# Mutating a minibinder against dihydroorotate dehydrogenase

The surface that this binder covered on dihydroorotate dehydrogenase ran along an exposed beta strand and onto the protein's C-terminal tail. It offered backbone groups for hydrogen bonding, a hydrophobic patch around a tryptophan and an isoleucine, and a few charged side chains.

Target sequence: MQETPAIIYKIVPETLWTAARAEGMFEGAAIDLTDGFIHFSTAKQVAETAARHFSGQVDLLLIAVDGAALGDKLVYEPSRGGDLFPHLYAPLPFSAVLWETPLSLDHDGQHQFPEIL

Starting binder, 79 residues: MIKLLYQLKRNGVALPGEFVEAFIDDKDKTAPIIIKLRGREYSILRSPDAMRALEIFLRQVERLLNTEAELIKEEEVAQ

Modelled complex:
Amino acid sequence: MQETPAIIYKIVPETLWTAARAEGMFEGAAIDLTDGFIHFSTAKQVAETAARHFSGQVDLLLIAVDGAALGDKLVYEPSRGGDLFPHLYAPLPFSAVLWETPLSLDHDGQHQFPEIL
Amino acid sequence: MIKLLYQLKRNGVALPGEFVEAFIDDKDKTAPIIIKLRGREYSILRSPDAMRALEIFLRQVERLLNTEAELIKEEEVAQ
Repeated sequence: MQETPAIIYKIVPETLWTAARAEGMFEGAAIDLTDGFIHFSTAKQVAETAARHFSGQVDLLLIAVDGAALGDKLVYEPSRGGDLFPHLYAPLPFSAVLWETPLSLDHDGQHQFPEIL
Repeated sequence: MIKLLYQLKRNGVALPGEFVEAFIDDKDKTAPIIIKLRGREYSILRSPDAMRALEIFLRQVERLLNTEAELIKEEEVAQ
């Protein structure tokens, strides 16, 4: 029950997400398409993801996704530092999205995450 | 626009100033529900419907903040 997080997170540019919503399915950002699966982060991983790959970027959204709704196409695999990260080997259906929130920078240039992470 | 106001409580005691505000467009059923909580705004898709989507979000708030959410007011507001 506690071994696999139920909620997983994606940081995405607002324009990319808006286009995906109009199409009804999110097939991935450029890196996801290159790698062949959609990269997600757990609650414990997402701040580091932002710092490593989104530093200083504006107009981002934080997307919360119900990992339990994704079935066996969601697998946890080793990635940076050897830790297990959620990878989705399918497009993300919007029915699995729990909520979206703007991910803004604070005065130190760090992204501010919600307390319900 | 319909506004629902939830008082957050802990062990049955209201937490002063701690609310979840939900805004539901009653004329455009395709619009997301807008939530305001602790200075942050969230958008929730109405899947499978508005009230179930809102309940799921509220259960997350209750679990992650160790609180209970009680509906205390429902009112029509301007957009």

All structures and binding effects described here were computed, and none was measured. In each round, a script mutated the parent sequence, meaning the best design so far. Mutations always refer to the binder.

## Round 1: R52->Y + L65->E

In the binder's helix, R52 had no lasting target contact, while L65 rested against target E115 and I116. Taken together, the mutations appeared to favor binding in the model, and both entered the parent sequence.

Y52 only grazed target P5 and D66, and E65 put a negative charge beside target E115. Elsewhere, binder L45 gained contact with target E100, and binder A53 and I56 with target L98. That packing may explain the gain, though neither mutation could be credited alone.

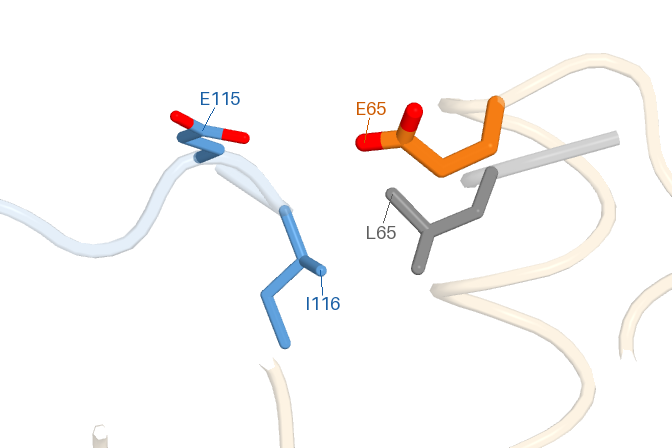
L65->E beside target E115 and I116, with the old side chain gray, the new one orange and target residues blue. In every panel, a dashed line is a polar contact in that particular model; a bond that most other predictions lack is treated as absent in the text.

## Round 2: S43->R + E65->Q

Binder S43, on a strand, paired its backbone with that of target E100, and binder E65 sat near target E115. The variant was predicted to bind less strongly than the parent sequence and was discarded.

R43 added a salt bridge to target E100 but approached the positive target R21, and binder L45 lost contact with both. Q65 hydrogen-bonded to the target E115 backbone and touched I116. The lost packing may have outweighed the new bonds.

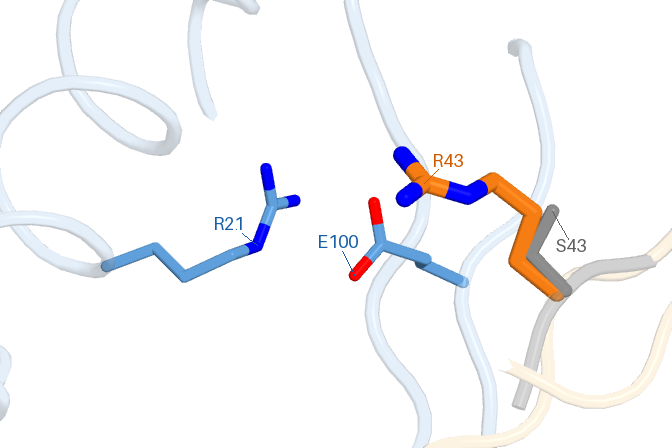
S43->R with target R21 and E100.

## Round 3: L37->R

This round tried arginine at binder L37, a strand residue that only brushed target I116. Binding held about steady, per the model, so the parent sequence stayed.

R37 found no stable partner, suggesting that little was lost or gained at this fringe position.

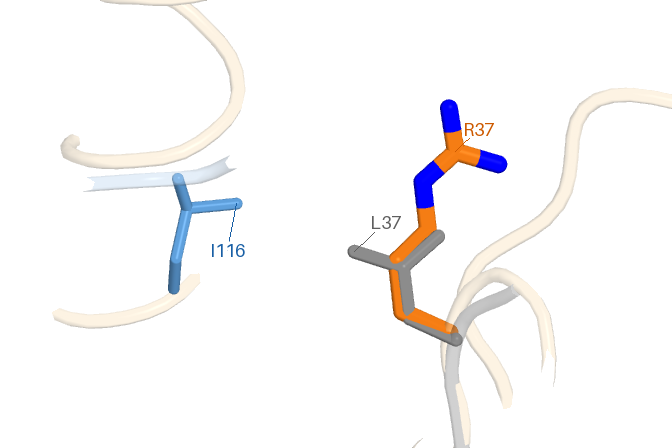
L37->R with target I116.

## Round 4: I56->L + Q60->M

In the helix, I56 lay against target P5 and L98. Binder Q60 touched target I7 and I116 and hydrogen-bonded to Y9, W99 and the I116 backbone. The variant was one to drop, with far worse predicted binding.

L56 kept only target L98, and M60 touched target I7 and W99 without hydrogen bonds. Binder L45 and A53 also lost contacts. Methionine cannot replace an amide that both donates and accepts hydrogen bonds, a plausible cause, although I56->L may have contributed.

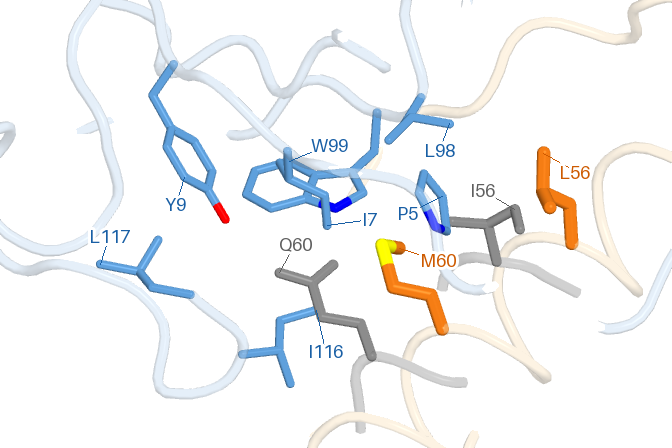
I56->L + Q60->M with target residues including I7, Y9, L98, W99 and I116.

## Round 5: S43->R + L64->Q

S43 paired with the target E100 backbone, while L64, in the binder's helix, leaned on target I116 and L117. With both mutations introduced, the model showed looser binding, and neither was kept.

Q64 retained both tail contacts. R43 again bridged to target E100 near R21, while binder L45 lost those two residues and binder A53 lost target L98. As in round 2, disturbed packing was a possible cause.

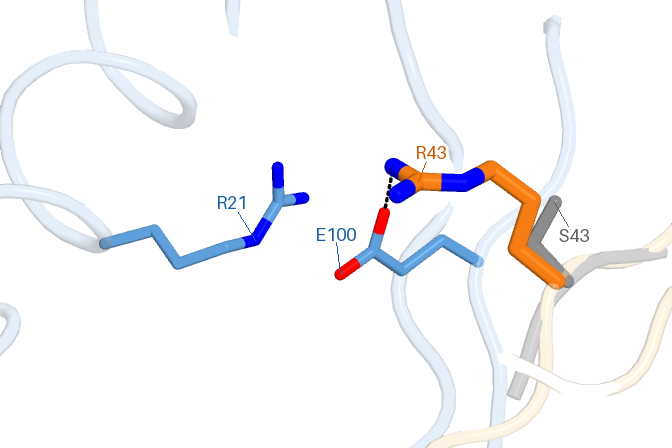
S43->R beside target R21 and E100.

## Round 6: R40->K + Y42->L

On the binder's strand, R40 touched target T101 and P114 and hydrogen-bonded to T101 and the backbones of P102 and Q112. Binder Y42 nestled among target W99, T101, P114 and I116. The predicted interaction lost a great deal of strength against the parent sequence, which was retained.

The model could not place this variant reliably, so its contacts were unknown. Losing both arginine's branched hydrogen-bonding group and tyrosine's broad ring may have left the strand poorly anchored.

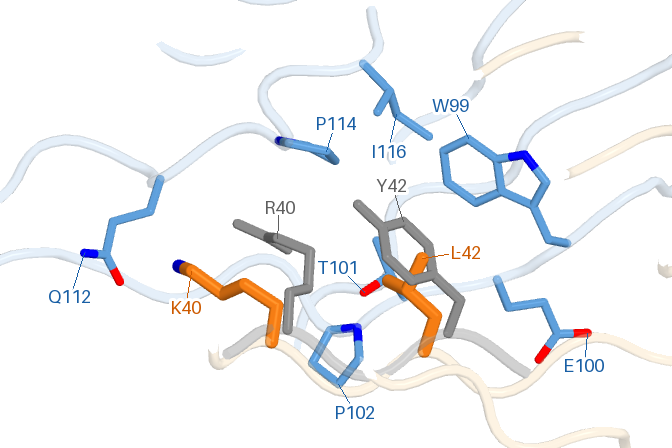
R40->K + Y42->L laid onto the parent sequence's pose, with target residues including W99, T101, P114 and I116.

## Round 7: S43->R

Here the only residue changed was S43, the backbone partner of target E100. Taken on its own, the mutation appeared roughly neutral for predicted binding and was not adopted.

R43 kept the backbone bond, and its attraction to target E100 may have been offset by repulsion from target R21. Binder L45 kept its contacts, so arginine alone did not reproduce the losses of rounds 2 and 5.

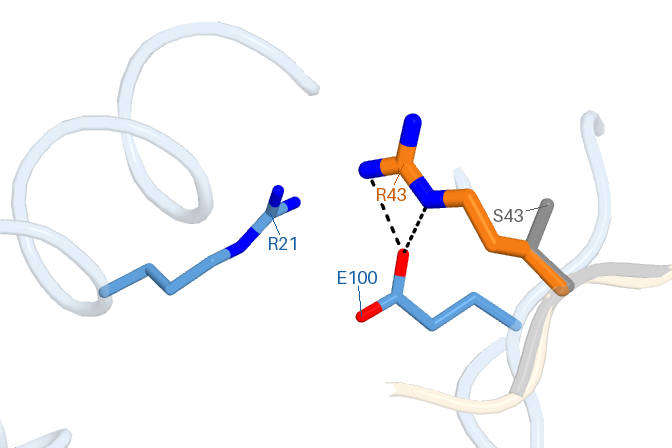
S43->R near target R21 and E100.

## Round 8: Y42->F + F57->Y

Y42 on the strand and F57 on the helix both contacted target W99 and I116, with Y42 also reaching target T101 and P114. The variant was computed to bind far less strongly than the parent sequence and was rejected.

F42 kept only target T101 and P114, and binder R40 lost its hold on T101. Y57 kept its contacts and added a hydrogen bond to the backbone of target I116, a residue binder V61 now touched too. Removing one hydroxyl and adding another may have unsettled the strand's fit.

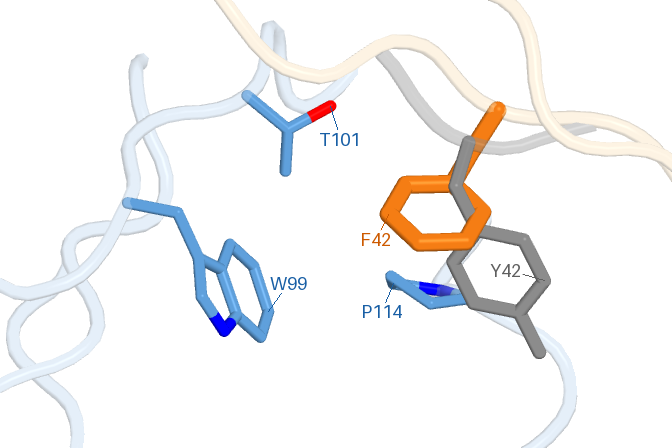
Y42->F with target W99, T101 and P114, the old binder laid onto the new pose.

## Round 9: E41->H + F57->S

This round changed E41, whose backbone hydrogen-bonded to target T101, and F57, which covered target W99 and I116. Binding dropped sharply, per the model, and the parent sequence stood.

H41 preserved the backbone bond, but S57 scarcely reached target L98 and W99. Binder R40 and Y42 also lost some packing. Replacing a large ring with serine probably left a hydrophobic gap, though the mutations were not separated.

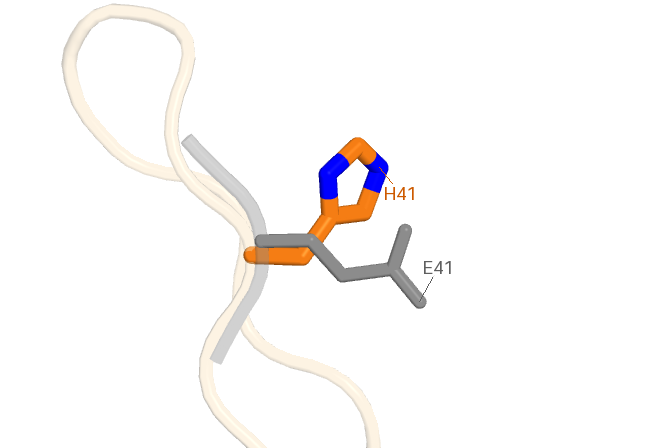
E41->H, with no target residue close enough to be drawn.

## Round 10: A53->K

The small helix residue A53 touched target L98. The lysine variant was a keeper, predicted to bind better, and became the parent sequence.

K53 lay along target V97 and L98 and hydrogen-bonded to the backbones of S95 and V97. Lysine likely suited the site because its hydrocarbon stem could pack while its amine reached backbone carbonyls.

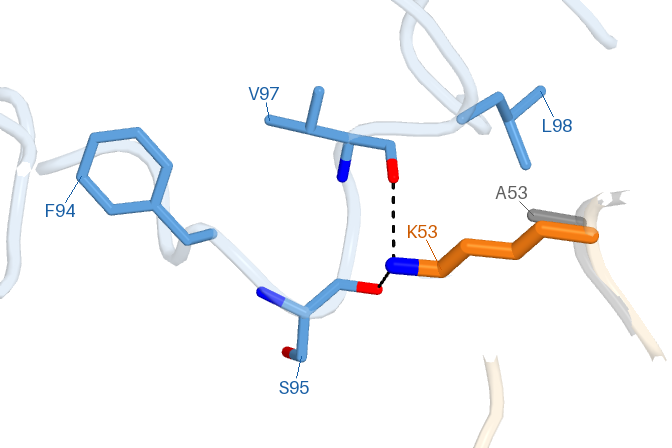
A53->K with target F94, S95, V97 and L98.

## Round 11: L64->Q + E65->L

L64 contacted target I116 and L117, while binder E65 still faced the like-charged target E115. Introducing both mutations gave tighter modelled binding, and both were carried forward.

Q64 kept its packing and added a hydrogen bond to the target L117 backbone. L65, the starting residue restored, settled against target E115 and I116. Relief of charge repulsion, recovered packing and the new bond could all have helped.

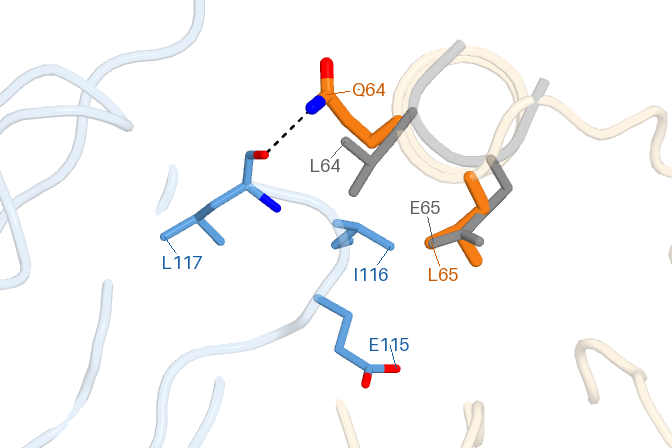
L64->Q + E65->L with target E115, I116 and L117.

## Round 12: R38->N

From a binder loop, R38 formed a salt bridge with target E115. The variant's predicted interaction kept roughly the strength of the parent sequence, which stayed in place.

N38 hydrogen-bonded to the same glutamate, suggesting that a neutral polar partner was enough.

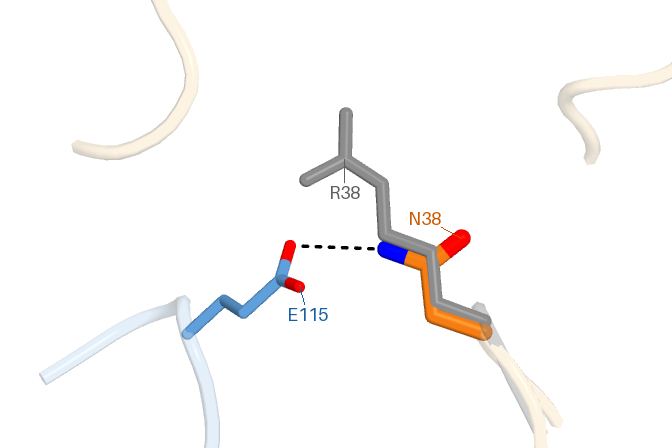
R38->N with target E115.

## Round 13: Y42->I + K53->Y

Y42 spanned target W99, T101, P114 and I116, and binder K53 engaged target S95, V97 and L98. Taken as a pair, the mutations appeared to disfavor binding in the model and were dropped.

I42 reached only target W99. Y53 kept target S95 and L98 but lost V97. Both positions gave up contacts, so either could have caused the decline.

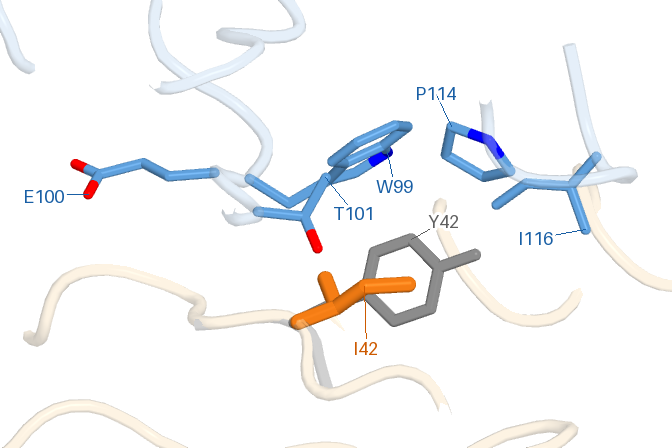
Y42->I with target W99, E100, T101, P114 and I116.

## Round 14: R40->L

R40 lay against target T101 and P114 and hydrogen-bonded to the P102 and Q112 backbones. The variant was predicted to bind about as strongly as the parent sequence and did not replace it.

L40 kept only target P114, so arginine's hydrogen bonds seemed dispensable. This cast suspicion on Y42->L in round 6, although lysine at position 40 was never tested alone.

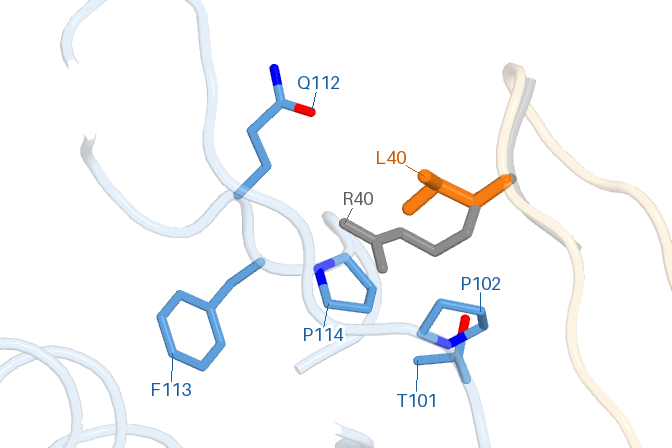
R40->L with target T101, P102, Q112, F113 and P114.

## Round 15: L37->K + Q60->E

This round replaced L37, which skimmed target I116, and Q60, which touched target I7 and hydrogen-bonded to Y9, W99 and I116. Computed binding held roughly level, leaving the parent sequence unchanged.

K37 took over the salt bridge to target E115 from binder R38, and E60 kept only target I7. Binder I56 gained target W99, while binder R40 and Y42 lost some packing. The contacts did not explain why these losses cost so little.

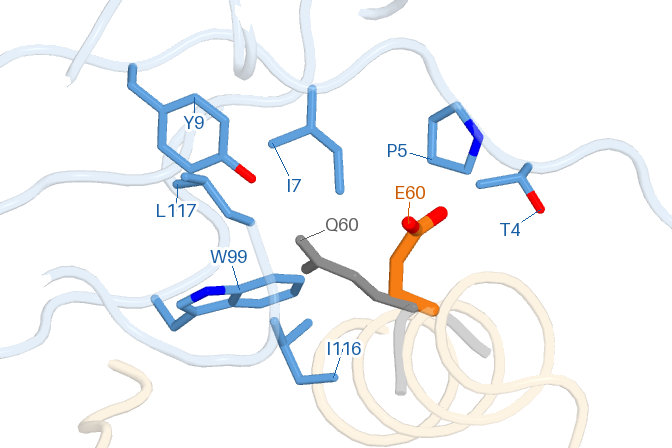
Q60->E with target residues including I7, Y9, W99 and I116.

## Round 16: S43->R + D49->N

S43 paired with the target E100 backbone, and D49 in the binder's helix had no persistent contact. The prediction was no real gain and no real loss, so the variant was set aside.

R43 kept the backbone bond and sat near target R21, this time without a salt bridge. N49 only grazed target S95. The preserved strand pairing probably mattered more than either side chain.

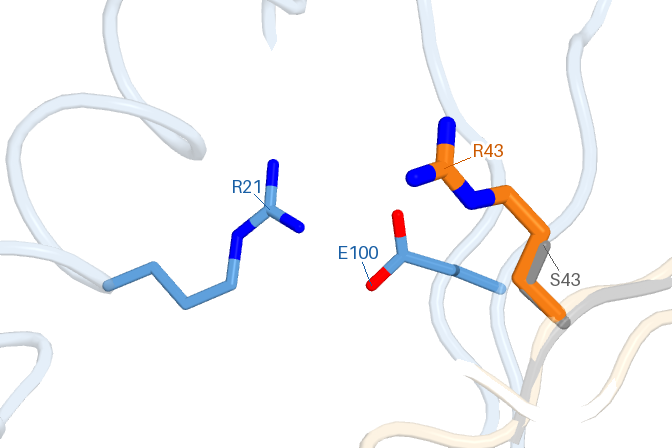
S43->R alongside target R21 and E100.

## The resulting design: R52->Y + A53->K + L64->Q

The best design was the one from round 11, with position 65 back at its original leucine. It was predicted to bind far better than the start, with a confidently modelled interface.

Final sequence: MIKLLYQLKRNGVALPGEFVEAFIDDKDKTAPIIIKLRGREYSILRSPDAMYKLEIFLRQVERQLNTEAELIKEEEVAQ

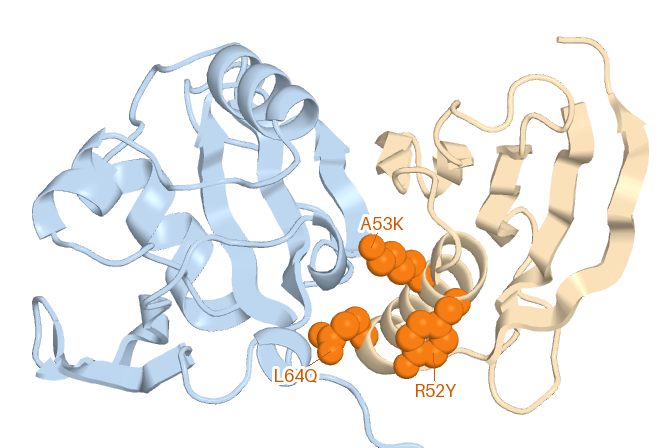
The final complex, with the target pale blue, the binder pale orange and side chains that differ from the start as orange spheres.

## What this target wants from a binder

The predictions favored a binder strand whose backbone at positions 41 and 43 bonded to target T101 and E100, with the aromatic binder residues Y42 and F57 covering target W99 and I116. Every variant that changed either ring fared worse, though each carried two mutations. Hydrophobic support came from binder L45, against target R21, F94 and E100, and binder I56, against target L98.

Around that core, the predictions favored side chains that both packed and hydrogen-bonded: lysine at 53 for the target S95 and V97 backbones, and glutamine at 64, together with leucine at 65, for the tail. Glutamine remained a sound choice at 60, although a variant with glutamate held level. Binder positions 37, 38 and 40 tolerated some change.

The predictions argued against shrinking the aromatic residues or disturbing binder L45, and probably against an acid at 65, beside target E115. Arginine at 43 never improved predicted binding, even when it formed a salt bridge.